User: Which surface of the STAS domain-containing protein from Rhodobacterales does this nanobody cover?

Target, possibly one domain of the protein: MRIAKMTTETQKHTLDLPNAFADLDPLVAFLNASRDKAVEVDCSKVAVMPSRCLQLLLGAEQQWRSEGLGFSVTNVNEGCRKSLTLLGLEPNRFEDEETV

Starting nanobody: QVQLQESGGGLVQAGDSLRLSCAASGRTSSIYYMGWFRQAPGKEREFVAGIYPSDGLTHYADFVKGRFTISRDNVKNTVYLQMNSLKPEDTAVYYCAATTSKSFRLIAESFAYWGQGTQVTVSS

The predicted pose of the binder on its target:
Amino acid sequence: MRIAKMTTETQKHTLDLPNAFADLDPLVAFLNASRDKAVEVDCSKVAVMPSRCLQLLLGAEQQWRSEGLGFSVTNVNEGCRKSLTLLGLEPNRFEDEETV
Amino acid sequence: QVQLQESGGGLVQAGDSLRLSCAASGRTSSIYYMGWFRQAPGKEREFVAGIYPSDGLTHYADFVKGRFTISRDNVKNTVYLQMNSLKPEDTAVYYCAATTSKSFRLIAESFAYWGQGTQVTVSS
């Protein structure tokens, strides 16, 4: 039986990936520092999503879900969607479904 | 829109079991996380149990201590809360709640859709 982690906080990180060789250490540090909090990763500055970054985000999403914590990837742009498709995922993999 | 309707509340004795149901209708495919909160008189709503409808992964508040089980029936778009070994302190109005957002916390403010609530009263 999984016990939910109770938190009132959401932490936000803006992912800055100007090219495929960008350093992921800031993202890793952010995720480690935010383990007990809900997380938003803002992709507005992502030009190309390398597979290693995608793998990190998917693994973090799974970990946050396992603890009952919100995990969102926001401001997904066309470059990110193309990267998702090329890696075999739905382009809307991280987006909320509209309820209109 | 998503509509939620609870049922199954009532008056029971300590040690009894009770099963709550929450039927979802409308755009139910948009629901990302769904669960139960409760509110005793003079207290704030508190999280009880939740589930991701997509894969059935569940979570429980610490006070549940294995007594309650949340489950789903995707054909009926219904979530259940099986409450066993009920105690007088479980007396509350139980609410079904849902969010369509991946940006949630397990607090009432993160949930956009609510049922009207069902009263559970556990007498000693």

Model: It covers the target's N-terminal stretch, Met1 to Thr10, a helix end and loop from Arg65 to Phe71, and the acidic region near the C-terminus. Numbering runs sequentially along each chain, with no antibody scheme. All structures and binding effects here are computed, not measured, and may be mistaken.

User: Each variant edits the nanobody's parent sequence, the best so far. What does R27F/H59Y do?

Model: The variant is far less likely to bind, by the model, and has no reliable placement. In the parent sequence, CDR1's Arg27 meets target Thr99 and Val100, while CDR2's His59 hydrogen-bonds to the backbone of target Arg65, Ser66 and Gly68. Tyrosine may be too large there, but either edit could be responsible.

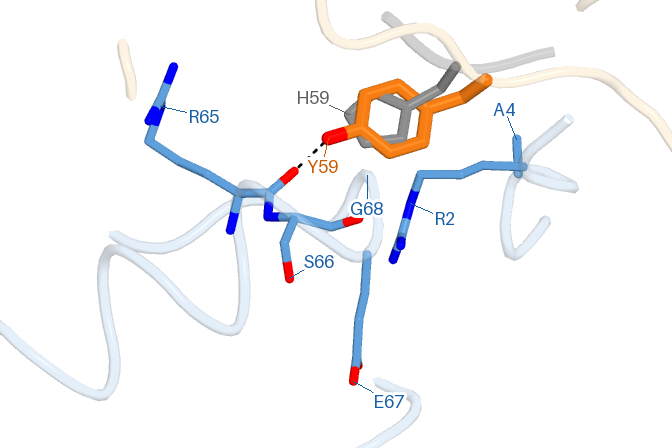
H59Y beside target Arg2, Ala4 and Arg65 to Gly68, with the old side chain gray, the new one orange and target residues blue. In every panel, a dashed line is a polar contact in that particular model; the text follows the consensus of the predictions, so the two can differ.

User: What about S29G/Y32F, both in CDR1?

Model: That is computed to be strongly unfavorable, leaving the binding pose uncertain. Ser29 only grazes target Glu97, whereas Tyr32 hydrogen-bonds to target Arg65. Phenylalanine lacks the hydroxyl and glycine may loosen the loop; their effects cannot be separated.

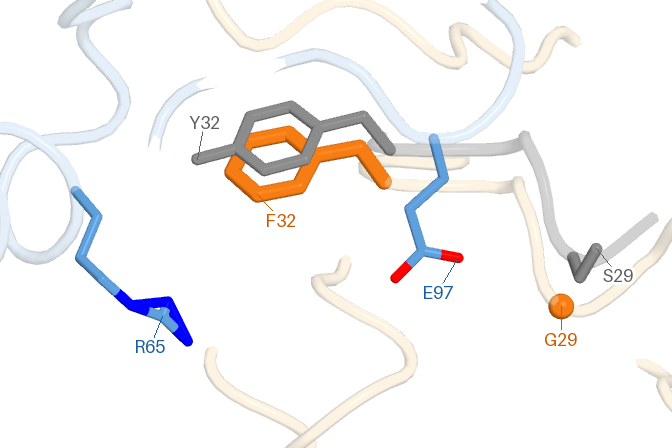
S29G/Y32F with target Arg65 and Glu97.

User: And S29P?

Model: It is predicted to be neutral, so the parent sequence stays. Proline brushes target Glu97 just as serine does. The hydrogen bond from binder Tyr32 to target Arg65 disappears, suggesting that this bond is dispensable.

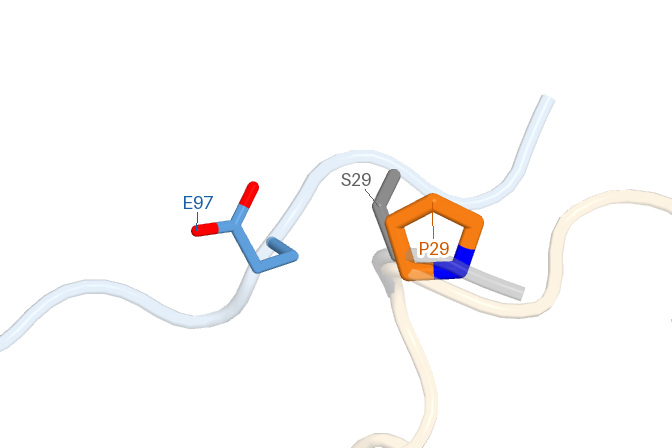
S29P near target Glu97.

User: How does Y32S fare?

Model: By the model, binding becomes much less likely, and no dependable complex forms. Serine is probably too short to reach target Arg65. Since S29P tolerates losing that bond, the tyrosine ring may matter for something else, such as supporting the binder's loops.

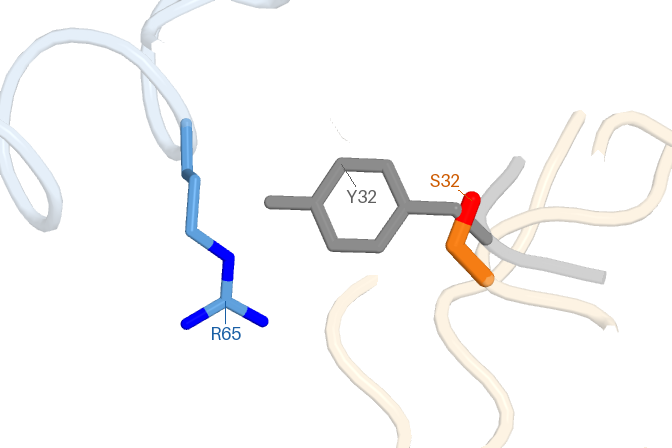
Y32S near target Arg65.

User: What happens with S103Y in CDR3?

Model: The edit is predicted to be highly deleterious, with no trustworthy pose. Ser103 has only faint contact with target Ser72, but its neighbors, binder Lys102 and Phe104, pair their backbones with target Phe71 and Gly70. A bulky ring may disrupt that close approach.

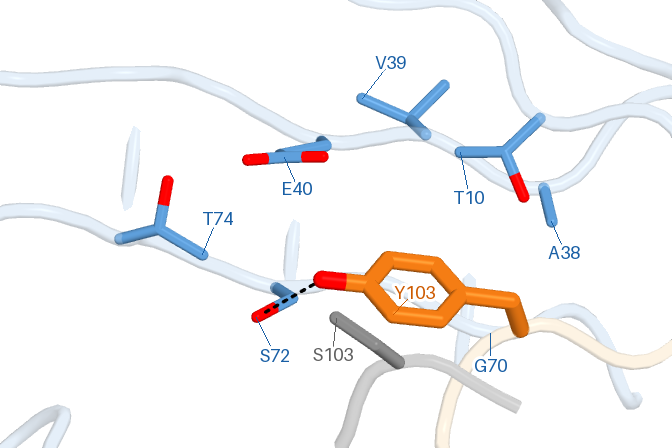
S103Y among target Thr10, Ala38, Glu40, Gly70 and Ser72.

User: What does R27K change?

Model: Binding is about as likely as before, by the model. Lysine keeps the positive charge and the hydrogen bond to the backbone of target Val100. It gives up arginine's contact with target Thr99, apparently at little cost.

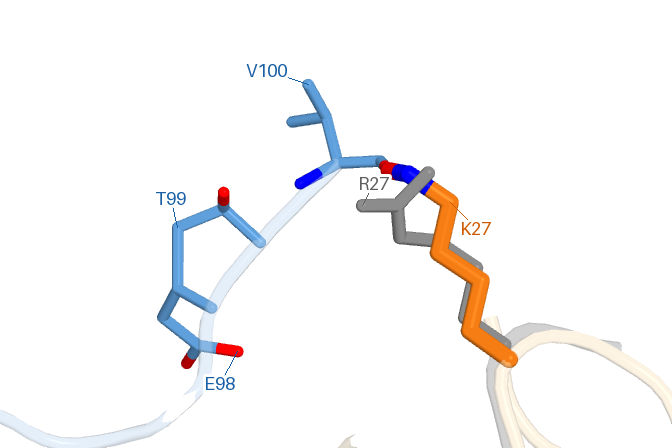
R27K beside target Glu98, Thr99 and Val100.

User: And S29A/L57Y?

Model: This pair is computed to be very unfavorable, and the nanobody's position becomes unclear. Ser29 is peripheral, while Leu57 in CDR2 lies against target Arg2 and Arg65. Because position 29 accepts proline, crowding by Tyr57 is the likelier cause, though it is not isolated.

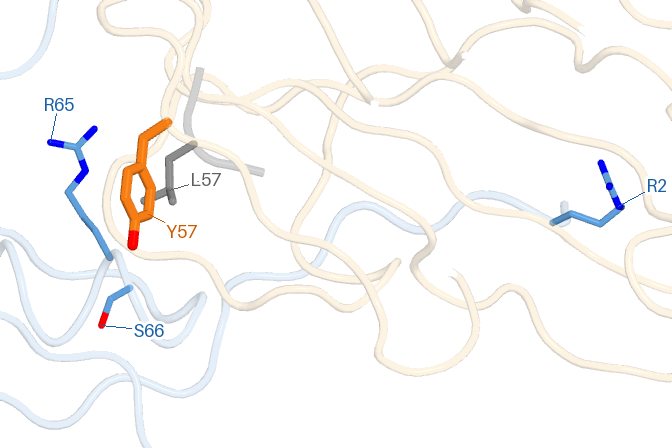
L57Y beside target Arg2, Arg65 and Ser66.

User: What comes of R27M/S29N?

Model: The predicted effect is neutral. Methionine rests against target Val100, replacing arginine's hydrogen bond there and losing the Thr99 contact. Asparagine, like serine, merely skims target Glu97. Binder position 27 therefore seems not to need a charge.

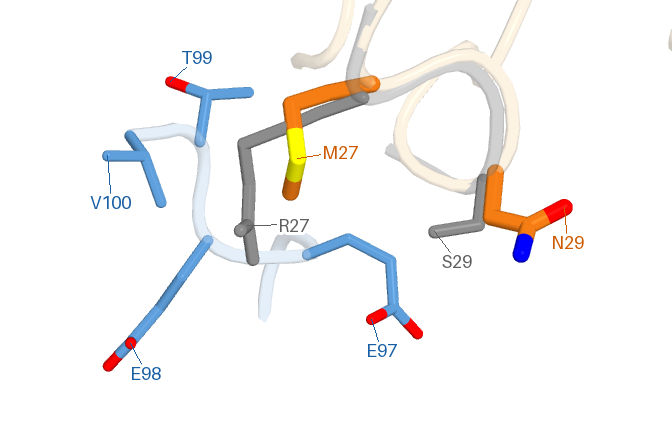
R27M/S29N along target Glu97 to Val100.

User: How about T100V in CDR3?

Model: The computed result is essentially unchanged. Binder Thr100 lightly contacts target Asp96, Glu97 and Thr99, and the similarly shaped valine still grazes Asp96 and Glu97. The hydroxyl appears to contribute little in this parent sequence.

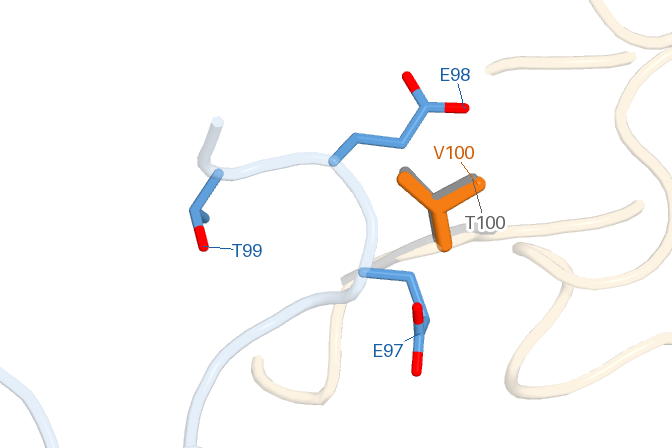
T100V near target Glu97, Glu98 and Thr99.

User: What is the effect of I107R?

Model: It is predicted to be deleterious. Ile107 in CDR3 hardly reaches target Thr7, whereas arginine settles against target Thr8, and binder Leu106 gains contact with target Ala4. These added contacts do not explain the decline.

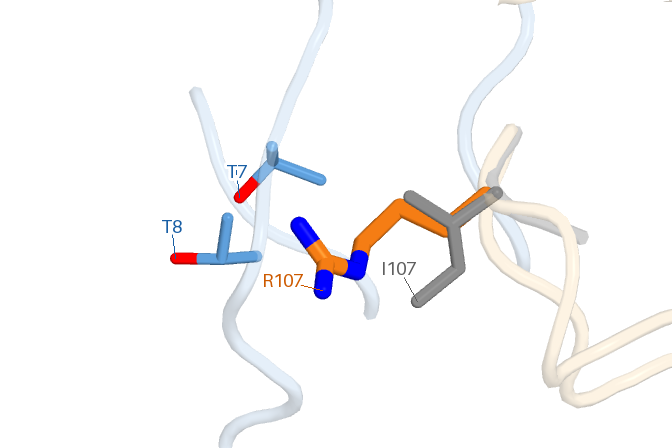
I107R beside target Thr7 and Thr8.

User: And S30W, in CDR1?

Model: This variant is more likely to bind, by the model, and becomes the parent sequence. Serine only skims target Glu97 and Glu98, but tryptophan lies against both. Glutamate has nonpolar methylene groups beneath its charge, which a broad ring can plausibly cover.

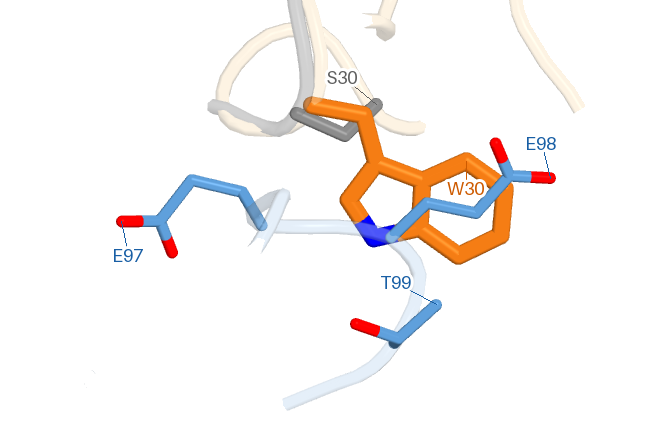
S30W beside target Glu97, Glu98 and Thr99.

User: What does T58S/H59Q do in CDR2?

Model: The pair is computed to be favorable and is carried forward with Trp30. Position 58 stays in marginal contact with target Arg2. Gln59 retains histidine's packing with target Ala4, Glu67 and Gly68, but bonds only to the Arg65 backbone. Binder Tyr52 gains a hydrogen bond to that backbone too, binder Phe104 meets target Gly68, and binder Tyr32 loses its Arg65 bond. Flexible glutamine may let the neighbors settle better, although neither edit can be credited alone.

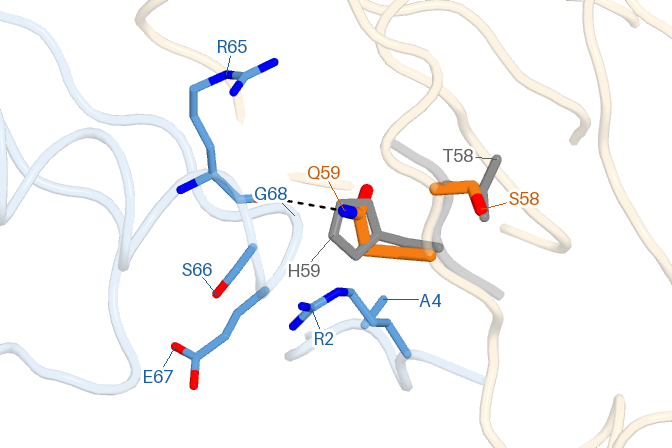
T58S/H59Q with target Arg2, Ala4 and Arg65 to Gly68.

User: What about S103T?

Model: Binding is less likely, by the model. Threonine turns serine's faint contact with target Ser72 into a hydrogen bond, but binder Arg105 loses touch with target Thr7. Together with S103Y, this suggests that extra bulk here disturbs CDR3, even when it brings a new bond.

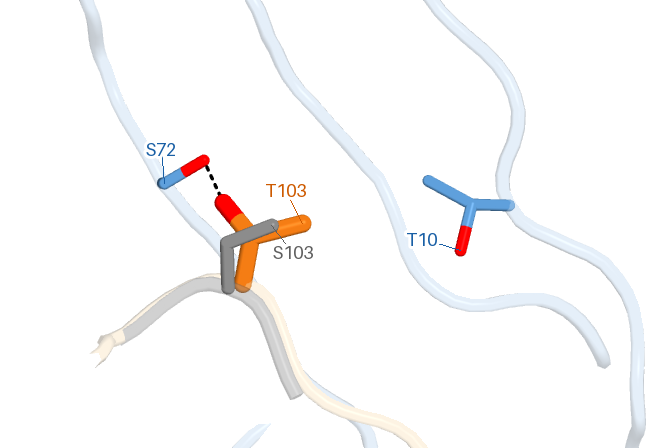
S103T with target Thr10 and Ser72.

User: How does Y32I/L106Y turn out?

Model: It is predicted to be severely deleterious. Tyr32 by now only brushes target Arg65, and isoleucine makes no lasting contact. Tyr106 keeps leucine's contacts with target Met6 and Gly68 and adds Ala4. CDR3 gains contacts with target Glu95 and Glu98, but CDR2 loses its hold: binder Asp55's salt bridge and Tyr52's hydrogen bond to target Arg65 go, as does Gln59's contact with target Glu67. Either edit could drive that shift.

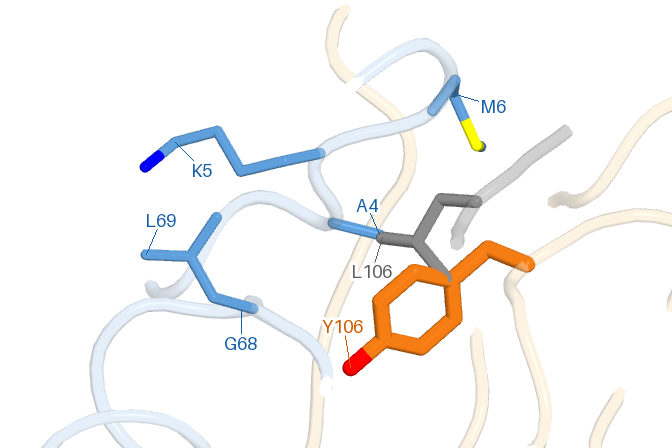
L106Y beside target Ala4, Met6, Gly68 and Leu69.

User: And W30Y/Q59T?

Model: The pair is predicted to be neutral and is not kept. Tyrosine covers target Glu97 and Glu98 as tryptophan does. Thr59 loses the hydrogen bond to the target's Arg65 backbone but adds contact with Arg2, while binder Phe104 leaves target Gly68. Both positions seem to allow alternatives, unless the effects cancel.

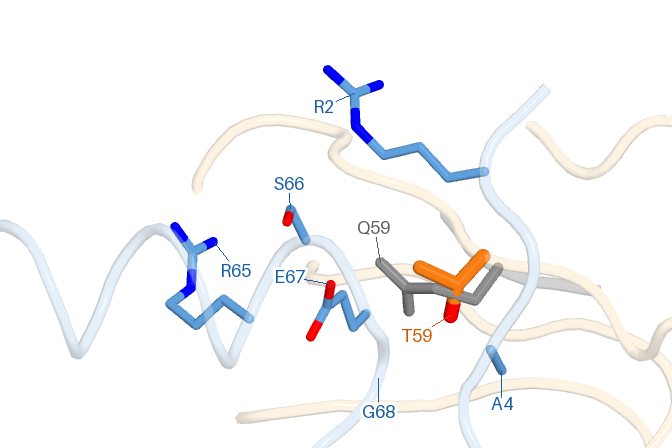
Q59T among target Arg2, Ala4 and Arg65 to Gly68.

User: What does Y32L give?

Model: The computed effect is strongly unfavorable. Leucine loses tyrosine's light touch on target Arg65 and finds no stable partner, although binder Lys102 gains a salt bridge to target Glu61. So small a direct loss hardly explains the outcome, which again suggests a structural role for Tyr32.

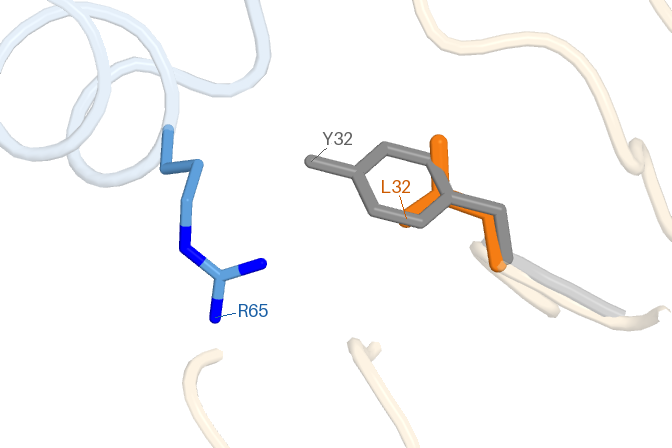
Y32L near target Arg65.

User: What happens with D55G/R105H?

Model: The variant is far less likely to bind, by the model, with no convincing placement. Glycine removes CDR2's salt bridge to target Arg65. In CDR3, histidine replaces an arginine that runs along target Thr7 to Thr10 and reaches Ala38. This pair alone cannot show which matters.

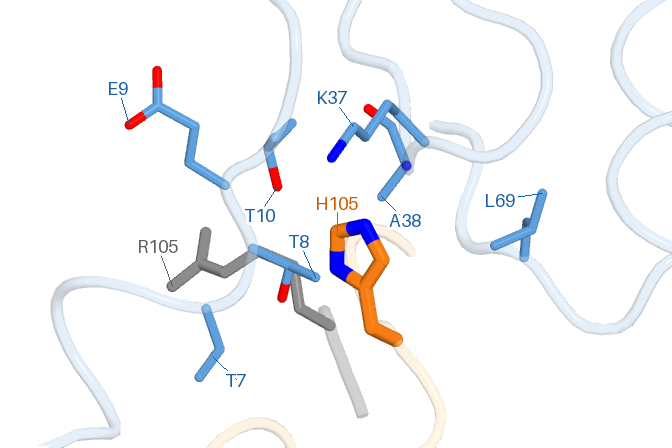
R105H beside target Thr7 to Thr10 and Ala38.

User: And R105H by itself?

Model: It is predicted to be beneficial and joins the parent sequence. Histidine keeps arginine's packing along target Thr7 to Glu9 and its hydrogen bonds to Thr10 and the Thr8 backbone. It loses Ala38 but adds a bond to the Glu9 backbone. Binder Ile107 now meets target Thr8, while Phe104 leaves target Gly68. The compact polar ring may fit this stretch better, and the previous variant's decline points to D55G.

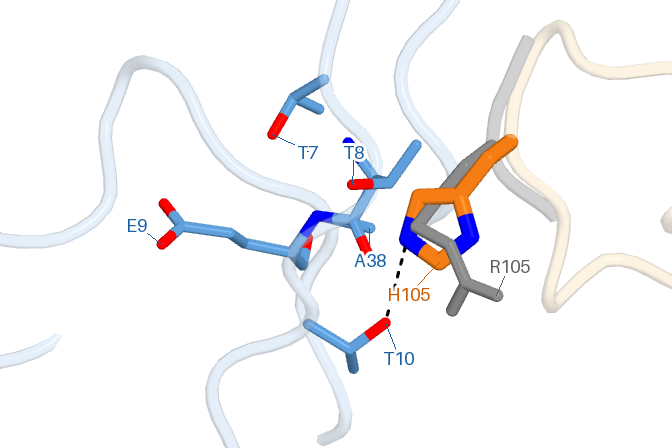
R105H with target Thr7, Thr8, Glu9, Thr10 and Ala38.

User: Which design is best overall?

Model: The one carrying S30W/T58S/H59Q/R105H. By the model, it is far more likely to bind than the start, and its interface is confidently predicted.

Final nanobody: QVQLQESGGGLVQAGDSLRLSCAASGRTSWIYYMGWFRQAPGKEREFVAGIYPSDGLSQYADFVKGRFTISRDNVKNTVYLQMNSLKPEDTAVYYCAATTSKSFHLIAESFAYWGQGTQVTVSS

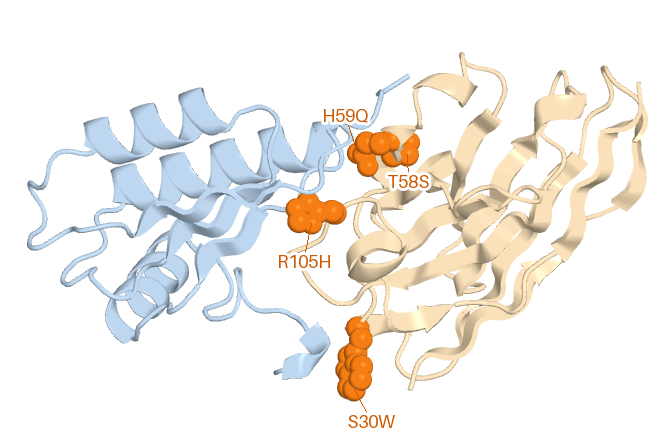
The whole final complex, with the target pale blue, the binder pale orange and side chains that differ from the start as orange spheres.

User: What does this target want from a binder?

Model: The predictions favor surrounding target Arg65 with an acidic side chain at binder position 55, alongside Tyr52, Leu57 and a modest polar residue such as glutamine at 59. They also favor an aromatic ring at 30 over target Glu97 and Glu98, and histidine at 105 along target Thr7 to Thr10.

Binder Phe47 and Leu106 cover target Met6, and the backbones of binder Tyr60 and Lys102 pair with target Arg2 and Ala4, and with Phe71, respectively. These contacts persist in the final model, though no variant tests them singly.

Binder positions 27, 29 and 100 appear more forgiving. The predictions argue against replacing Tyr32, enlarging Ser103, putting arginine at 107 or removing Asp55's acid. With less certainty, since those edits come in pairs, they also disfavor tyrosine at 57 or 59.